A tryptophan on a helix, its broad ring flanked by a proline and an alanine, was the most distinctive residue of this site on sarcosine oxidase subunit gamma from Hyphomicrobiales. Structures and effects on binding alike came from prediction, and none was measured.

The target sequence was: MRSNALSPMRSSGTTAASATTLSILPDAAKLVFRGKTEAIEAAGAHFGVKPSLEACRFAAVGGRSVYWLGPDEWLFQAVNEDPIEVFGGMSVALQAQACSLVDVSHRSDGIAVAGPTAALVLNHGCPLDLSLKAFPVGMCTRTVLGKASLLLSRSEEHVFHVDVWRSFAPYVWQFLDEARSLS

The starting design, a 66-residue minibinder, was: GIEFPPGASEEELDAMLEAKLEEMQAEGAPSSEFVEAYYEVRDELRRLGHNTKRALAIVNRFLAQQ

Folding the sequences together gives this model.
Amino acid sequence: MRSNALSPMRSSGTTAASATTLSILPDAAKLVFRGKTEAIEAAGAHFGVKPSLEACRFAAVGGRSVYWLGPDEWLFQAVNEDPIEVFGGMSVALQAQACSLVDVSHRSDGIAVAGPTAALVLNHGCPLDLSLKAFPVGMCTRTVLGKASLLLSRSEEHVFHVDVWRSFAPYVWQFLDEARSLS
Amino acid sequence: GIEFPPGASEEELDAMLEAKLEEMQAEGAPSSEFVEAYYEVRDELRRLGHNTKRALAIVNRFLAQQ
Repeated sequence: MRSNALSPMRSSGTTAASATTLSILPDAAKLVFRGKTEAIEAAGAHFGVKPSLEACRFAAVGGRSVYWLGPDEWLFQAVNEDPIEVFGGMSVALQAQACSLVDVSHRSDGIAVAGPTAALVLNHGCPLDLSLKAFPVGMCTRTVLGKASLLLSRSEEHVFHVDVWRSFAPYVWQFLDEARSLS
Repeated sequence: GIEFPPGASEEELDAMLEAKLEEMQAEGAPSSEFVEAYYEVRDELRRLGHNTKRALAIVNRFLAQQ
């Protein structure tokens, strides 16, 4: 019998209590920075998080994090902070630097995928090797989940964060919700 | 979409939201529609200058039931 994944006799998100949980991440100020080493170091000094120059790594201090996205591109994230205040402060601090800074806070939303089976659940639609050896804590990269492009990061051994365009967040949630019911 | 009247009390907003979510649940709406509702409610309450915590907790309860 194949009604839909949401039939009342089927498990909901609570059946994954010992396996994988999904949660919507809190709001954050999000800024895309582009610039060379001198500028990114100045940005990090103001922001209070030393940006990684190593590919596919992120750094975090408290609720603030900086994700490497490319040789000249980083995502700055400040959880529960006002985007206007964060953007303004960074813009002033960087006014003498050759760089660009774009507020993208309203374009995307985050989903946490947590639990001992989180990597297996993600692998239903993500083609990467998500073992700790191949995708250690502190790694981030752009990838896909099914039809959605997203930023995937691992913040703890059993915790991944997905940052995805808002229009794809419902798709990604339903995909993961269905995948975790199969695991 | 969910829209709230500009003068509604928090209690009125909660009741309107619960009614809409109950309708969606009775119709068998997928979890993706409850996630859409989460963000629509957040955006609308912010536009109106309201605290979002109570309303988003309501949507999260329905989302957990999917």

The binder's second helix laid S32, V35, E36, Y38 and Y39 over a largely nonpolar target patch that included I24, A169, P170 and the tryptophan, W173. Further along, binder R42, D43 and R46 formed salt bridges among target D27, D109 and R166, while L63 in the third helix touched W173. Each mutant was compared with the working design, the best found up to that point.

The R46K and Q66N mutant was predicted to bind more weakly. Binder R46 had formed a salt bridge with target D27, whereas Q66, at the chain's end, had no lasting contact. Lysine keeps the charge but is shorter and lacks arginine's forked hydrogen-bonding head. The mutant could not be placed reliably, and the two effects were not separable.

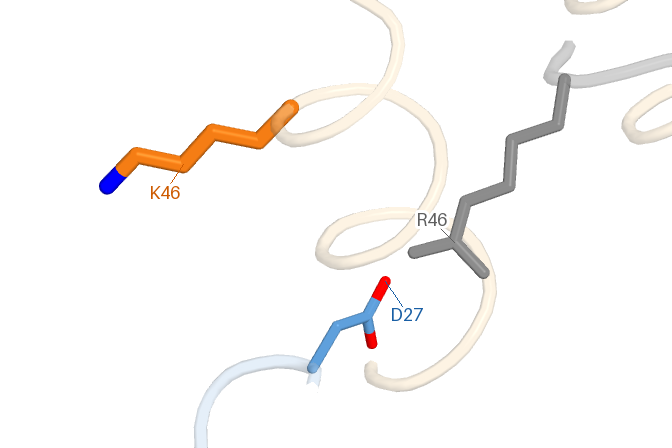
R46K overlaid on the earlier pose near D27, with the old side chain gray, the new one orange and target residues blue. Throughout, dashed lines are the polar contacts of just the one model drawn; a bond that most other predictions lack is treated as absent in the text.

Combining A29D with V35A gave a large predicted loss and left the binding mode uncertain. Binder V35 had rested on target P170 and W173, which the smaller alanine would probably cover poorly. The new charge at loop position 29, away from the interface, may also have contributed.

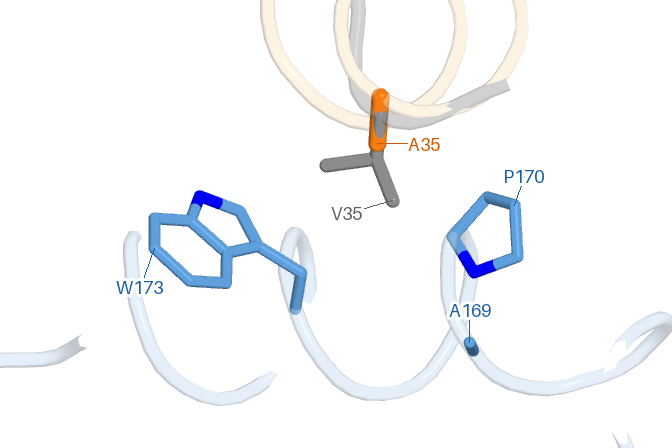
V35A overlaid on the earlier pose beside target A169, P170 and W173.

With E36D and D43E, the modelled interaction became much weaker, and no dependable pose emerged. Binder E36 had lain against target P170, and D43 had paired with target R166. Both substitutions preserved charge, suggesting that side-chain length mattered at one or both positions.

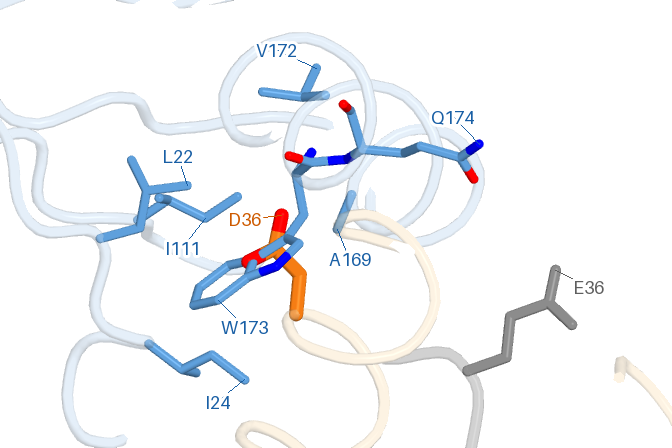
E36D overlaid on the earlier pose, with target residues including I24, A169, W173 and Q174.

Y39Q together with A64V was computed to be highly unfavorable, with no clear placement on the target. Binder Y39 had touched target I24, D109 and A169, while A64 made no persistent contact. Replacing the ring with a polar amide plausibly cost nonpolar packing, though neither substitution was tested alone.

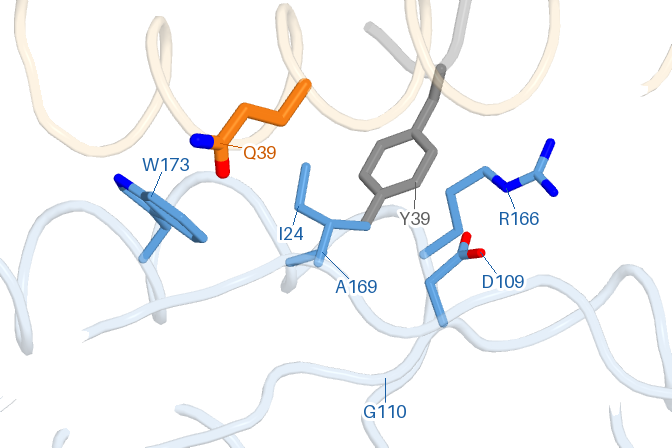
Y39Q overlaid on the earlier pose among target I24, D109, R166, A169 and W173.

V35E on its own produced a predicted loss, and the pose became unreliable. A carboxylate now replaced the valine that had covered target P170 and W173. Those rings offered no compensating charge, so the position probably needed a nonpolar side chain.

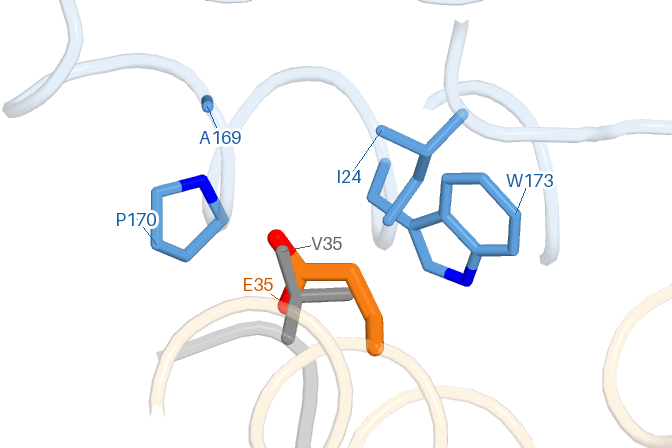
V35E beside target I24, A169, P170 and W173.

The K20E mutant was predicted to bind much more tightly and became the working design. Neither lysine nor glutamate at this position in the binder's first helix held a contact with the target. The charge reversal might have acted through the binder's fold or longer-range electrostatics, but the contacts gave no explanation.

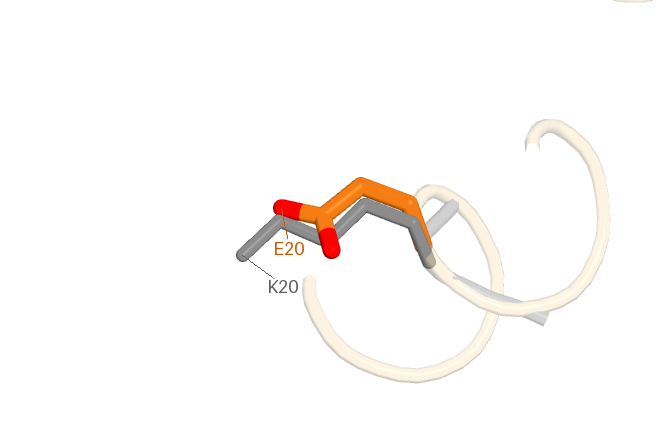
K20E, with the old binder overlaid on the new pose and no target residue near enough to draw.

Adding Q25R and Y39L made the modelled interaction much stronger, and both were carried forward. Binder position 25, in the first helix, stayed clear of the target. Y39 had by now lain against target D109, R166 and A169, whereas L39 touched R166 and P170. A compact nonpolar side chain may have suited the proline ring and the arginine's hydrocarbon stem, although the credit could not be divided between the substitutions.

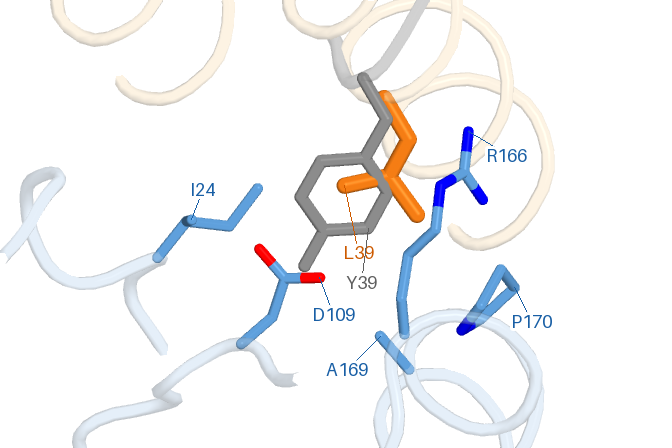
Y39L among target I24, D109, R166, A169 and P170.

R46T with T52Y was computed to be unfavorable. Binder R46 had bridged to target D27 and leaned on H106, and the short threonine did neither. In the third helix, T52 had hydrogen-bonded to D27; Y52 instead lay against target P26 and D27 and bonded to the D27 backbone and to N80. Binder R42 also settled against D27, but these additions apparently did not repay the lost salt bridge.

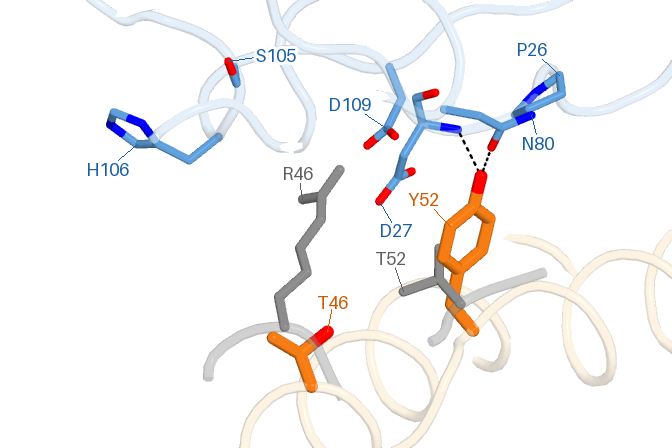
T52Y and R46T near target P26, D27, N80 and H106.

For S31T plus R42P, the outcome was a large predicted loss, without a trustworthy pose. Binder S31 had hydrogen-bonded to target W173 and D177, and threonine kept the hydroxyl while adding bulk. R42 had bridged to target D27 and D109. Proline removes that charge and tends to break helices, making it the likelier cause.

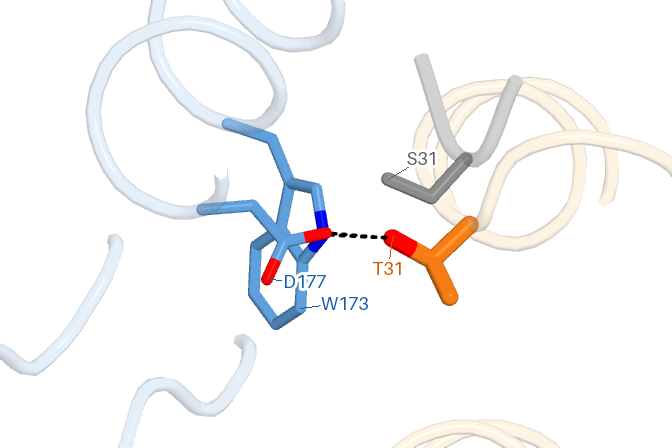
S31T beside target W173 and D177.

L45M was predicted to bind far more weakly, and its position on the target was unresolved. Binder L45, in the second helix, had no regular target contact, so the interface did not account for this. Flexible methionine may have disturbed packing within the binder.

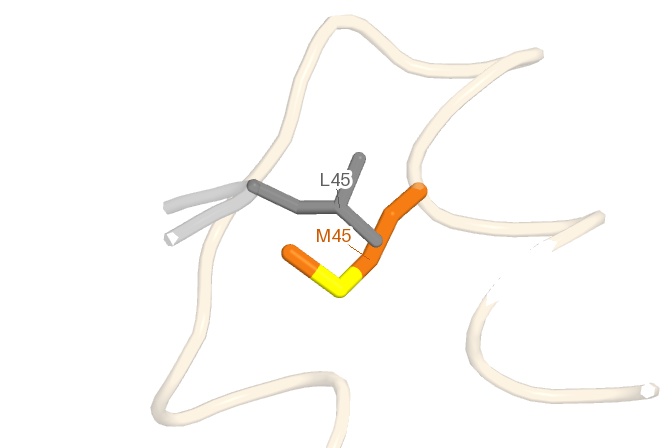
L45M overlaid on the earlier pose, with no target residue within drawing range.

When N60M and L63A were introduced, the modelled interaction weakened sharply and no convincing pose remained. Binder N60 had touched target S23 and I24 and hydrogen-bonded to the I24 backbone, a bond methionine cannot readily replace. L63 had spanned target I24 and W173, probably beyond alanine's reach. Either change could have loosened the third helix's hold.

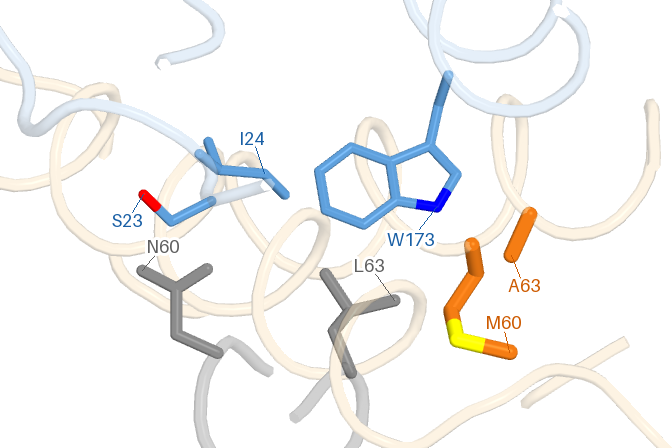
L63A and N60M overlaid on the earlier pose near target S23, I24 and W173.

A29L brought a predicted gain and joined the working design. Neither residue kept contact with the target, so any benefit was presumably indirect. Leucine may have steadied the loop leading into binder S31 and S32.

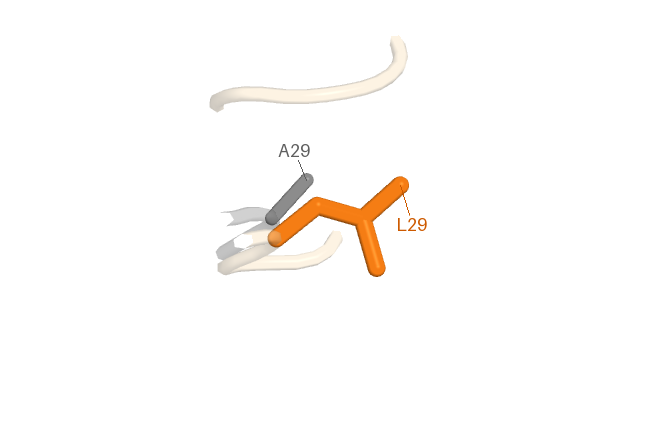
A29L, with no target residue close enough to show.

The K53H substitution was computed to be strongly unfavorable. Binder K53, in the third helix, had rested on target N80; histidine kept that contact and added a hydrogen bond. Binder T52 moved against target D27, while binder L56 lost touch with target L25. Losing lysine's charge or flexibility may have mattered, but the contacts hardly explained so large an effect.

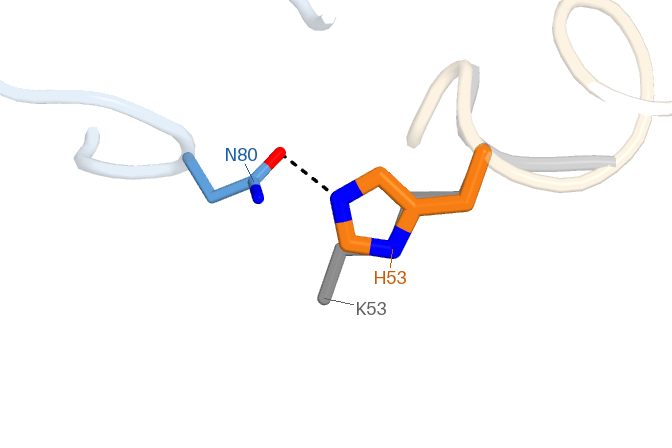
K53H next to target N80.

The mutant carrying L39S and R42Q was predicted to bind more weakly. Binder S39 hydrogen-bonded to target R166 but gave up leucine's packing on R166 and P170. Q42 escaped the like-charge pairing with R166, yet traded salt bridges to target D27 and D109 for a hydrogen bond to D27. Elsewhere, binder R46 came near R166, binder V35 and T52 gained contacts with target A169 and D27 respectively, and binder L56 left target L25. The new hydrogen bonds seemed a poor exchange for packing and charge pairing.

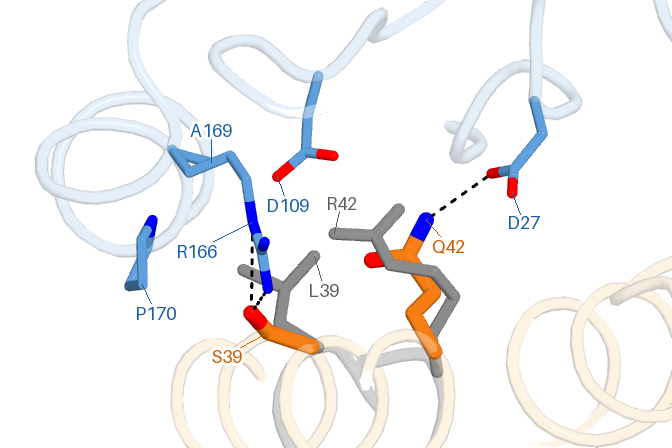
R42Q and L39S among target D27, D109, R166, A169 and P170.

S31I and K53Y together weakened the modelled interaction greatly, leaving the pose in doubt. Isoleucine could not make binder S31's hydrogen bonds to target W173 and D177. Tyrosine, like histidine before it, put a ring in place of the lysine that had touched target N80. Both changes were plausible contributors.

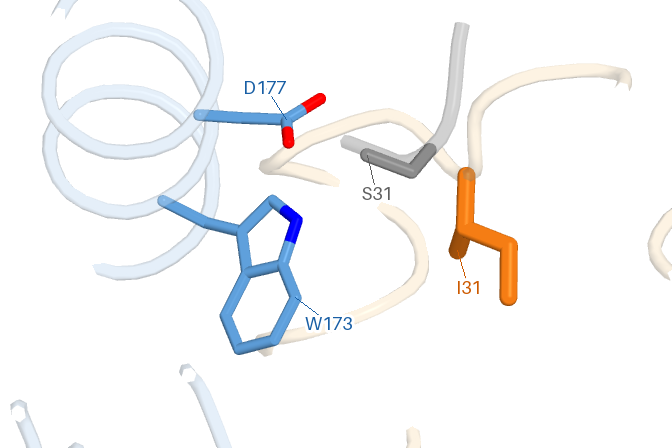
S31I overlaid on the earlier pose beside target W173 and D177.

S32K led to a predicted loss. Like serine, the binder's new lysine touched target P170 and Q174, but the hydrogen bond to Q174 disappeared, as did the contact between binder L56 and target L25. A short polar residue appeared to suit this spot better.

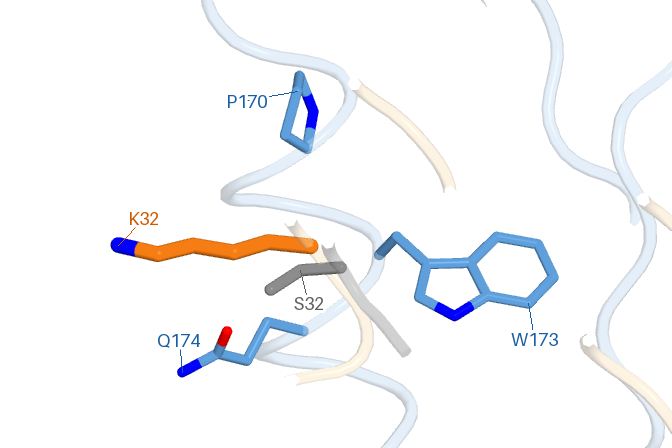
S32K near target P170, W173 and Q174.

Pairing V35T with E36D was computed to be very unfavorable. Binder T35, similar to valine in shape but polar, kept target I24 and W173 and lost P170. The shorter D36 retained neither E36's salt bridge to target R166 nor its contact with P170. The binder shifted, and its S32 parted from target P170 and Q174. Release of this proline from several sides probably contributed to the loss.

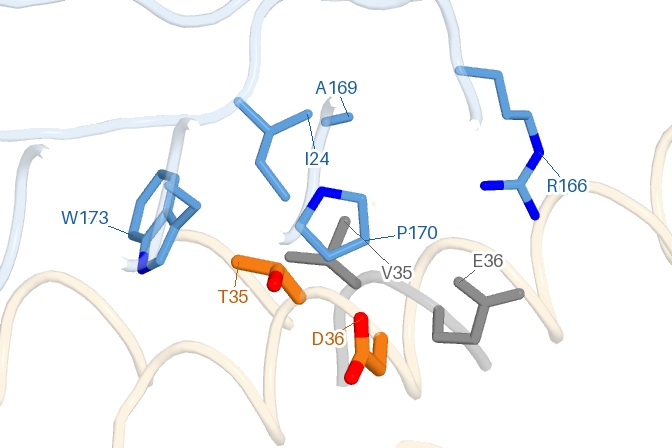
V35T and E36D among target I24, R166, A169, P170 and W173.

With T52D, the binder was predicted to bind more weakly. The hydroxyl that had bonded to target D27 gave way to a carboxylate of like charge. Binder R42 lost its salt bridge to D27 and binder L56 its contact with target L25, consistent with repulsion unsettling the neighborhood.

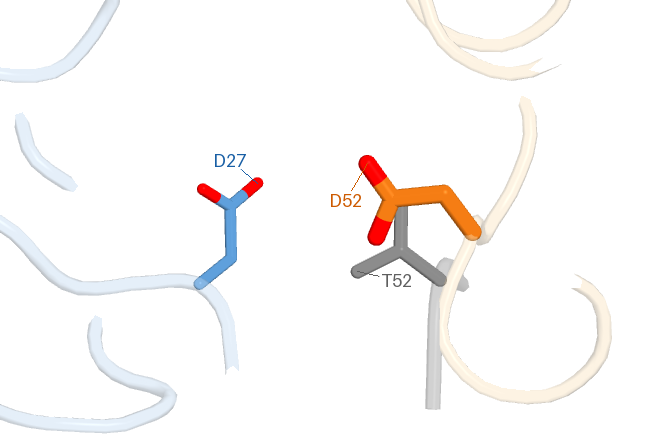
T52D next to target D27.

The best design overall carried K20E, Q25R, A29L and Y39L. It had a confidently modelled interface and was predicted to bind much more tightly than the starting design, although only one substitution, Y39L, touched the target.

Its sequence was: GIEFPPGASEEELDAMLEAELEEMRAEGLPSSEFVEAYLEVRDELRRLGHNTKRALAIVNRFLAQQ

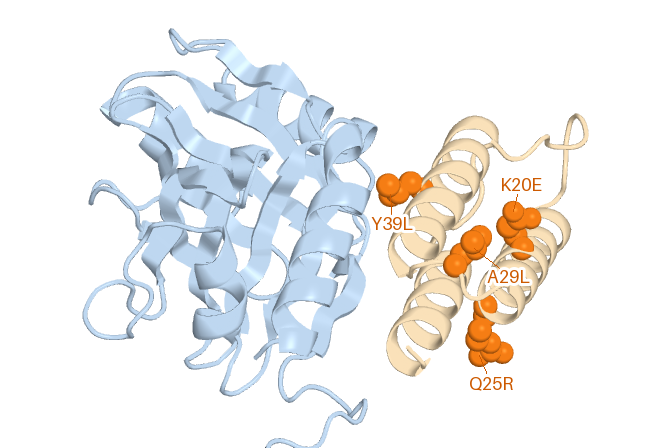
The final complex, with the target pale blue, the binder pale orange and side chains differing from the start as orange spheres.

Taken together, the predictions favored nonpolar cover for target I24, P170 and W173, supplied by binder V35, Y38, L39, L56 and L63. Around it they favored short hydrogen-bonding residues: binder S31 for target W173 and D177, S32 for Q174, N60 for the I24 backbone and T52 for D27. They also favored complementary charges of the right reach, with binder R42 and R46 at target D27, R42 also at D109, and binder E36 and D43 at target R166. Lysine was preferred at binder position 53, beside target N80. Many of these preferences rested on paired substitutions, and Y38 and L56 were never varied.

The predictions argued against small or polar residues at binder positions 35 and 39, an acid facing target D27, proline within the second helix, and trading salt bridges for extra hydrogen bonds. Away from the interface they favored E20 and L29 and disfavored methionine at 45, suggesting that the binder's supporting structure mattered alongside its contacts.